# Designing an antibody against Trypanosoma peroxin-14

The target is peroxin-14 from Trypanosoma: GAMAWPEESEKRKRVSSAVQFLHDSRVKITPAANKIQFLKSKGLTTEEVCEAFEKAGQTIPLDEIKKIMN

The starting antibody Fv has these heavy (HC) and light (LC) variable domains, each numbered sequentially: VH: QVQLVESGGGLVKPGGSLRLSCAASGFTLGDAFMSWVRQAPGKGLEWVGRIKPKALGGTTDYAAPVKGRFTFSRDDSKNTLYLQMSSLKTEDTALYYCTTFEFLFGEDADFIEYWGQGTLVTVSS VL: DIQMTQSPSSLSASVGDRVTITCRASQSIGSDLNWYQQKPGKAPKFLIYAASSLAGGVPSRFRGSGSGTDFTLTISSLQPEDFATYYCQQDDSSSSTFGQGTKVEIK

Predicted starting complex, target first:
Amino acid sequence: GAMAWPEESEKRKRVSSAVQFLHDSRVKITPAANKIQFLKSKGLTTEEVCEAFEKAGQTIPLDEIKKIMN
Amino acid sequence: QVQLVESGGGLVKPGGSLRLSCAASGFTLGDAFMSWVRQAPGKGLEWVGRIKPKALGGTTDYAAPVKGRFTFSRDDSKNTLYLQMSSLKTEDTALYYCTTFEFLFGEDADFIEYWGQGTLVTVSS
Amino acid sequence: DIQMTQSPSSLSASVGDRVTITCRASQSIGSDLNWYQQKPGKAPKFLIYAASSLAGGVPSRFRGSGSGTDFTLTISSLQPEDFATYYCQQDDSSSSTFGQGTKVEIK
Repeated sequence: GAMAWPEESEKRKRVSSAVQFLHDSRVKITPAANKIQFLKSKGLTTEEVCEAFEKAGQTIPLDEIKKIMN
Repeated sequence: QVQLVESGGGLVKPGGSLRLSCAASGFTLGDAFMSWVRQAPGKGLEWVGRIKPKALGGTTDYAAPVKGRFTFSRDDSKNTLYLQMSSLKTEDTALYYCTTFEFLFGEDADFIEYWGQGTLVTVSS
Repeated sequence: DIQMTQSPSSLSASVGDRVTITCRASQSIGSDLNWYQQKPGKAPKFLIYAASSLAGGVPSRFRGSGSGTDFTLTISSLQPEDFATYYCQQDDSSSSTFGQGTKVEIK
């Protein structure tokens, strides 16, 4: 069977790392807007940021994420 | 390659002031978590404080024994973190380490830490 | 502030021994615990983060475990280069605390 494409594997690692970042106790009290901006500075795409927040249980409205990512 | 170089340590009398520097290379200091950790001769590690990345608000936190006496600042143009120490006490005598950690994205490990070699502060009459 | 208490303060062991060091937090810290190794005259070396994740380049003989208040660092087969002082560290958004250290000495 087909394995995950290299780009998809890299995307999943980035999202997993972002979830870990969002759960980090040193980051926990930081406003969501700042967390989004930090993830943007690390090269994550809007889709990756949205997925990370959702997986971290910290769901943010898409239009708020788009506002900061743009 | 990441490198941290502390400087500015020396001998100071109680009540005096000193400014330590931590020059960073291999990364942008303003994008990183930066901390000072100290170690008195023959003793254990003691956290002094932390400054957060600018993107995360750039806020500072200090350990109780130094709060109000020590202040962090950054000079982005020199990629350097400063520790301004005032009202120094003999118990502030220690080797002062600058340390940073970086969140890694798309890597096997989730973050990595770097330490400098330390700069010695001696507070003595 | 959170207190971090390590046990024992020191221990003597031989190459090949299994070494266990404990760290207790005065209140729950979840898994926000790091372990460091320090040799005389050297800066601390980062060993373990998030209680159980090995830092890059750390040999698999090092293992961290625990959550909440009780944490353990285990060295499964002590090597000559492992004689050092080990520190646990709690780290959160506003403060950080190191344990007092555990010195591992050659028997």

All structures and binding outcomes here come from computation, not measurement.

## CDR-H2 and CDR-H3 around the target's Phe38

The first candidate changes HC Leu56 to Ile. In CDR-H2, the leucine rests against the target's Phe21, Thr30, Asn34 and Phe38. Predicted binding is sharply reduced, and no reliable bound arrangement emerges. Isoleucine is just as hydrophobic but branches nearer the backbone, so shape probably matters here.

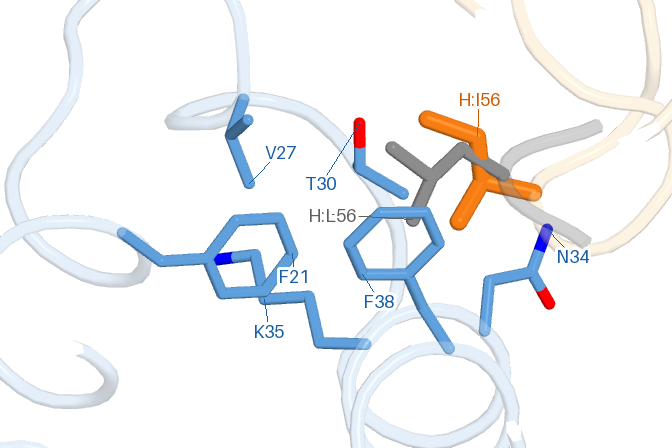
HC Leu56 to Ile, overlaid on the earlier pose near the target's Phe21, Asn34 and Phe38, with the old side chain gray, the new orange and target residues blue. Throughout, dashed lines are the polar contacts of just the one model drawn; some don't hold up in repeat predictions, and the text doesn't count them.

The next candidate pairs HC Phe105 to Leu with LC Ser93 to Leu. The CDR-H3 phenylalanine lies among the target's Ser17, Ala18, Phe21, Phe38, Leu39, Lys42 and Leu44. The CDR-L3 serine contacts target Arg26 and Ile29 and shares a backbone hydrogen bond with Ser25.

Predicted binding is essentially unchanged, so neither is kept. The antibody docks differently, with HC Leu105 against target Asn34 and LC Leu93 against Ser25, Arg26 and Ile29. That shift makes it hard to tell whether leucine could fill the phenylalanine's original site.

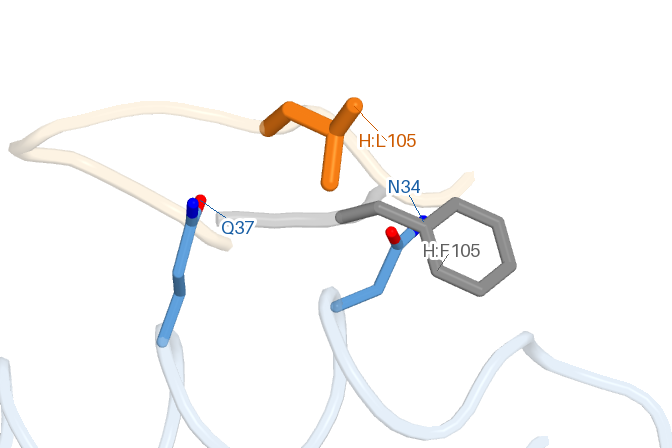
HC Phe105 to Leu near the target's Asn34 and Gln37, with the old binder overlaid on the new pose.

Back in CDR-H2, HC Gly57 to Asp replaces a residue that only grazes the target's Asn34. The prediction stays level, and the starting design remains the current lead. The aspartate merely brushes target Thr30 and Asn34, probably too peripheral to matter.

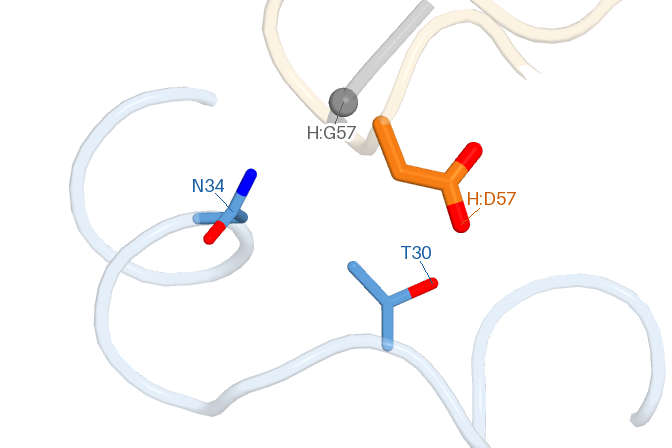
HC Gly57 to Asp beside the target's Thr30 and Asn34.

## Around the target's Arg26 loop

HC Lys52 to Arg alters a CDR-H2 residue that hydrogen-bonds to the backbone of the target's Arg26. This candidate is expected to be a stronger binder and becomes the current lead. Arginine keeps the bond and also lies against target Ile29. Its longer reach and flat guanidinium group plausibly cover the loop better, although a few contacts elsewhere disappear.

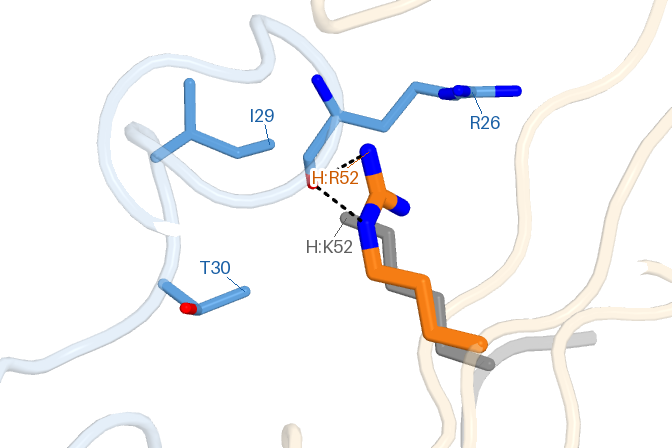
HC Lys52 to Arg with the target's Arg26, Ile29 and Thr30.

With Arg52 in place, HC Arg50 to Glu reverses the charge of a CDR-H2 residue lying against the target's Arg26. The replacement is predicted to weaken binding greatly and is dropped. Glutamate still touches Arg26 but forms no salt bridge, and LC Asp32 loses its hydrogen bond to target Ser25. The arginine may help organize this region in a way that outweighs charge matching.

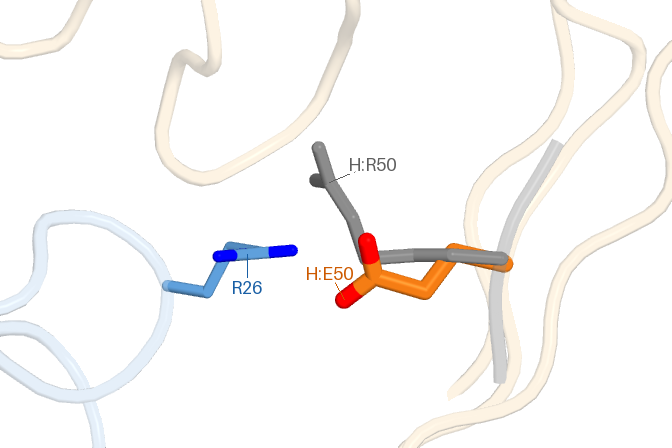
HC Arg50 to Glu next to the target's Arg26.

HC Phe101 to Pro removes a CDR-H3 aromatic ring that also leans on the target's Arg26. Predicted binding hardly moves, and the current lead stands. Proline makes only slight contact, but HC Phe111 now meets Arg26 and may compensate.

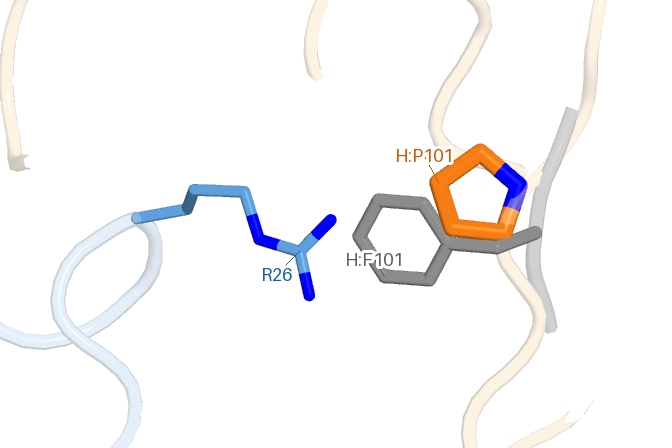
HC Phe101 to Pro next to the target's Arg26.

Another candidate combines HC Phe101 to Trp with HC Phe103 to Thr. The first ring contacts target Arg26, and the second covers Phe21, Asp24 and Val27. The pair comes out far behind in the prediction and is discarded. Tryptophan reaches both Asp24 and Arg26, while threonine only skims Phe21. Lost hydrophobic cover at HC 103 is a plausible cause, but a poorly accommodated tryptophan could contribute.

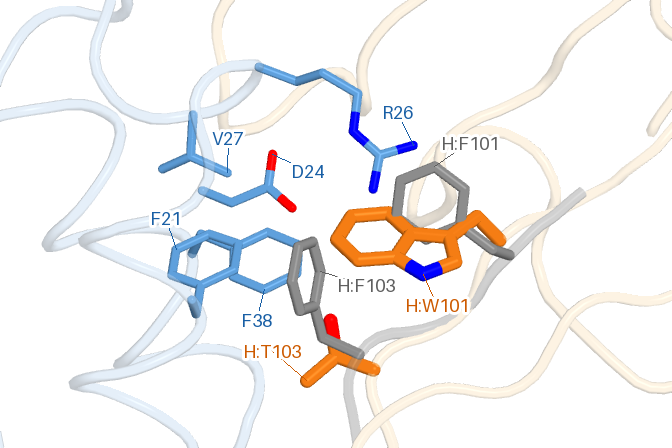
HC Phe101 to Trp and HC Phe103 to Thr with the target's Phe21, Asp24, Arg26, Val27 and Phe38.

HC Arg50 to Ser puts a small, neutral residue where arginine meets the target's Arg26. This candidate is expected to be a weaker binder, so arginine stays. Serine makes no lasting target contact, and HC Ala55 loses touch with target Phe38. Since glutamate also falls short, arginine's particular length and shape seem useful despite the like charges.

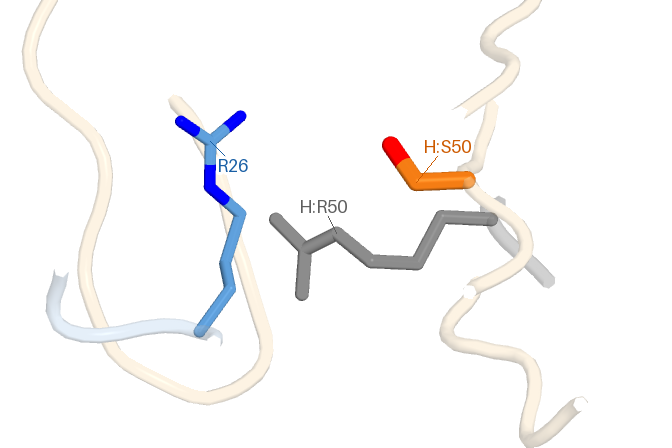
HC Arg50 to Ser near the target's Arg26.

## CDR-H3 between the target's Ser17 helix and Arg26 loop

HC Gly106 to Lys comes with LC Asp32 to Asn. The glycine's backbone hydrogen-bonds to the target's Ser17, and the CDR-L1 aspartate bonds to Ser25. Predicted binding is about the same, and neither is adopted. Both bonds vanish, with lysine just grazing target Lys13 and asparagine grazing Ser25. New backbone bonds from HC Glu107 and Ala109 to Lys13, plus a salt bridge from HC Asp110, may offset the losses.

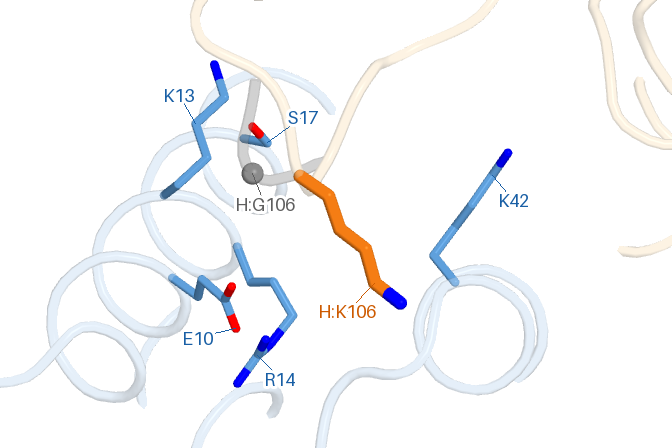
HC Gly106 to Lys among the target's Glu10, Lys13, Arg14, Ser17 and Lys42.

HC Pro53 to Gln, in CDR-H2, is tried with HC Phe101 to Asp. The old residues rest on the target's Phe38 and Arg26, respectively. Together they are predicted to weaken binding substantially, leaving the current lead in place.

Aspartate forms a salt bridge with Arg26, but LC Asp91 loses its own. Glutamine scarcely reaches Phe38, and HC Phe103 leaves target Val27. Swapping one salt bridge for another while shedding hydrophobic contact may explain the drop, though neither replacement can be blamed individually.

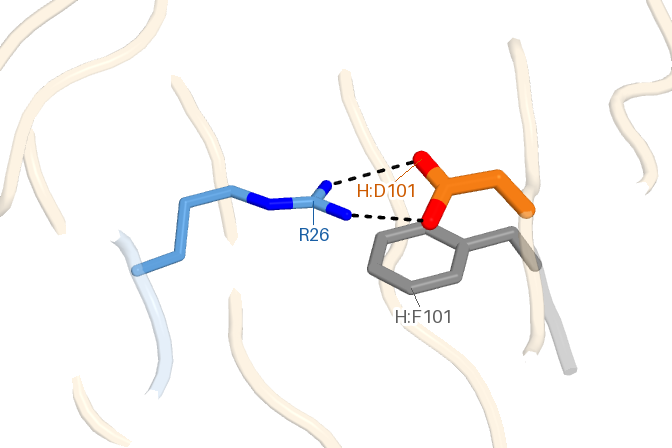
HC Phe101 to Asp beside the target's Arg26.

HC Gly106 to Asn and HC Asp110 to Arg replace the CDR-H3 residues that bond to target Ser17 and touch Gln20, respectively. The prediction shows no real change, so both are set aside. Asparagine hydrogen-bonds to target Arg14 instead, while arginine bonds to Ser16 and still touches Gln20. Such polar contacts may gain little over bonding with water.

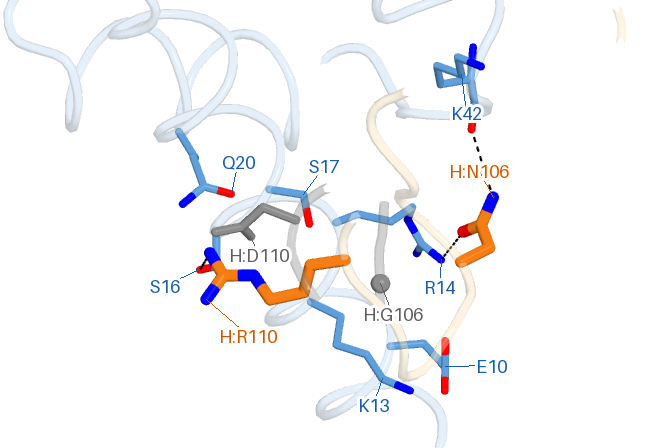
HC Gly106 to Asn and HC Asp110 to Arg near the target's Arg14, Ser16, Ser17 and Gln20.

HC Leu104 to Phe is paired with LC Asp32 to Pro. The leucine's backbone hydrogen-bonds to the target's Ser17, and the aspartate bonds to Ser25. Predicted binding holds steady, and the pair is not kept. Phenylalanine only brushes Ser17, and proline has no consistent target contact. Both bonds appear dispensable, though new contacts from HC Leu56 to target Lys35 and HC Phe111 to Gln20 may compensate.

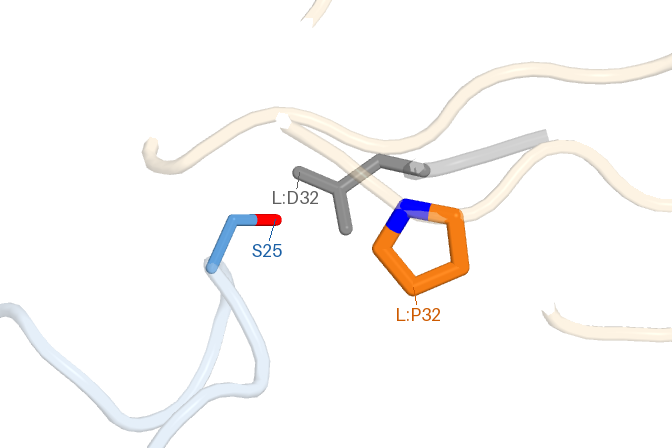
LC Asp32 to Pro near the target's Ser25.

## The flanks at the target's Phe38 and Gln20

HC Pro53 to Met and HC Asp110 to His change residues touching the target's Phe38 and Gln20, respectively. This candidate ties with the current lead in the prediction and goes no further. Methionine maintains the Phe38 contact, while histidine retains Gln20 and hydrogen-bonds to target Ser16. HC Leu56 trades Phe38 for the target's Val27 and Thr30, so gains and losses may cancel.

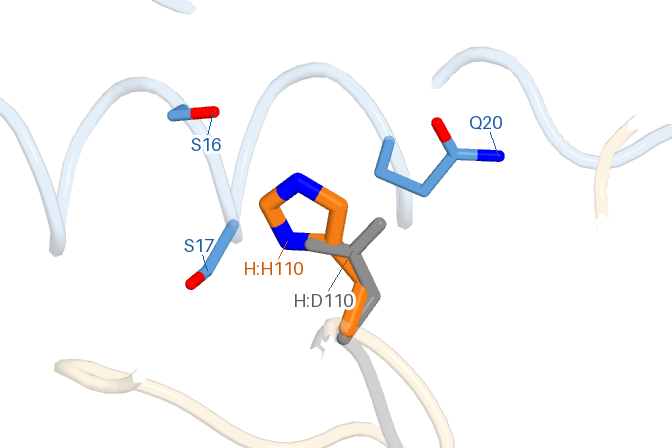
HC Asp110 to His with the target's Ser16, Ser17 and Gln20.

HC Ala55 to Leu arrives with LC Ala50 to Tyr. The CDR-H2 alanine touches the target's Phe38, and the CDR-L2 alanine only just reaches Gln20. Predicted binding is improved, and both enter the current lead.

Leucine lies against target Gln37 and Phe38, and its backbone hydrogen-bonds to Asn34. Tyrosine rests on target Gln20 and hydrogen-bonds to Asp24, while HC Leu56 gains contact with Lys35. The larger side chains probably fill unused space on both flanks, but their separate contributions are unknown.

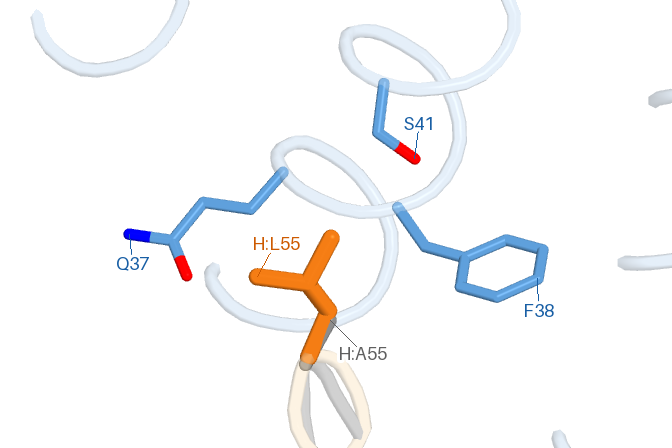
HC Ala55 to Leu with the target's Gln37, Phe38 and Ser41.

On that background, HC Leu104 to Ser changes the CDR-H3 residue whose backbone bonds to the target's Ser17. Predicted binding is effectively unchanged, and leucine is retained. Serine makes only glancing contact with Ser17. As with phenylalanine earlier, the result suggests this position contributes little.

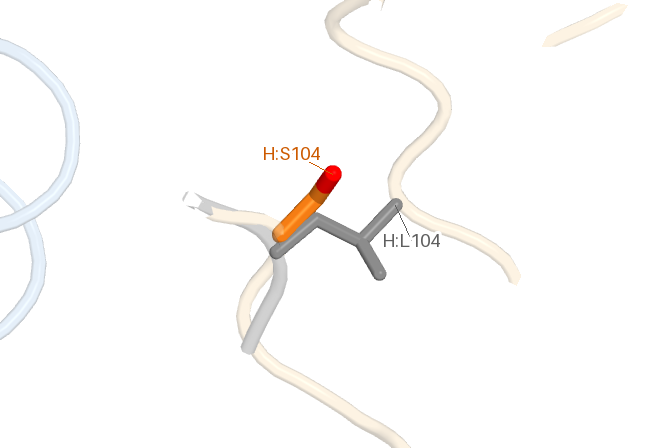
HC Leu104 to Ser, with no target residue close enough to be drawn.

## What peroxin-14 wants from a binder

The best design carries HC Lys52 to Arg, HC Ala55 to Leu and LC Ala50 to Tyr, and is expected to be a much stronger binder than the start, with a confidently modelled interface.

Its sequences are: VH: QVQLVESGGGLVKPGGSLRLSCAASGFTLGDAFMSWVRQAPGKGLEWVGRIRPKLLGGTTDYAAPVKGRFTFSRDDSKNTLYLQMSSLKTEDTALYYCTTFEFLFGEDADFIEYWGQGTLVTVSS VL: DIQMTQSPSSLSASVGDRVTITCRASQSIGSDLNWYQQKPGKAPKFLIYYASSLAGGVPSRFRGSGSGTDFTLTISSLQPEDFATYYCQQDDSSSSTFGQGTKVEIK

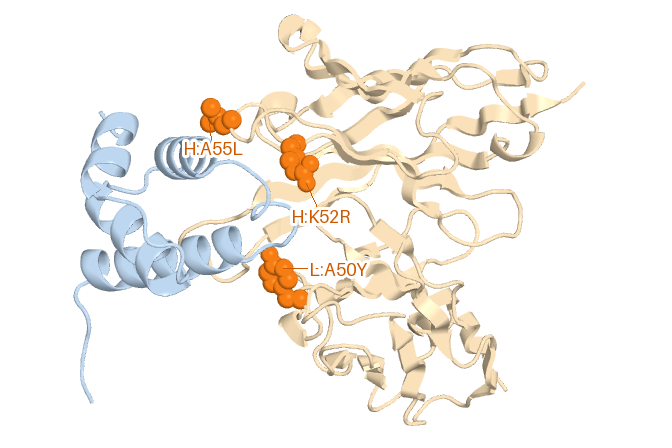
The final complex, with the target pale blue, the binder pale orange and side chains that differ from the start as orange spheres.

The predictions favor hydrophobic cover over the target's Phe21 and Phe38. HC Leu56 supplies it with a shape that isoleucine does not match, alongside HC Pro53 and the rings of HC Phe103 and Phe105, whose individual importance is less certain. On the flanks, they favor leucine at HC 55 together with tyrosine at LC 50.

At the target's Arg26 loop, the predictions favor arginine at both HC 50 and HC 52, with LC Asp91 providing the salt bridge. They argue against glutamate or serine at HC 50, and against the pairs that thin out hydrophobic contact at HC 53 or HC 103 while also changing HC 101. HC 57, 104, 106 and 110 and LC 32 look tolerant, but the polar contacts added along the target's Ser17 helix bring no predicted gain.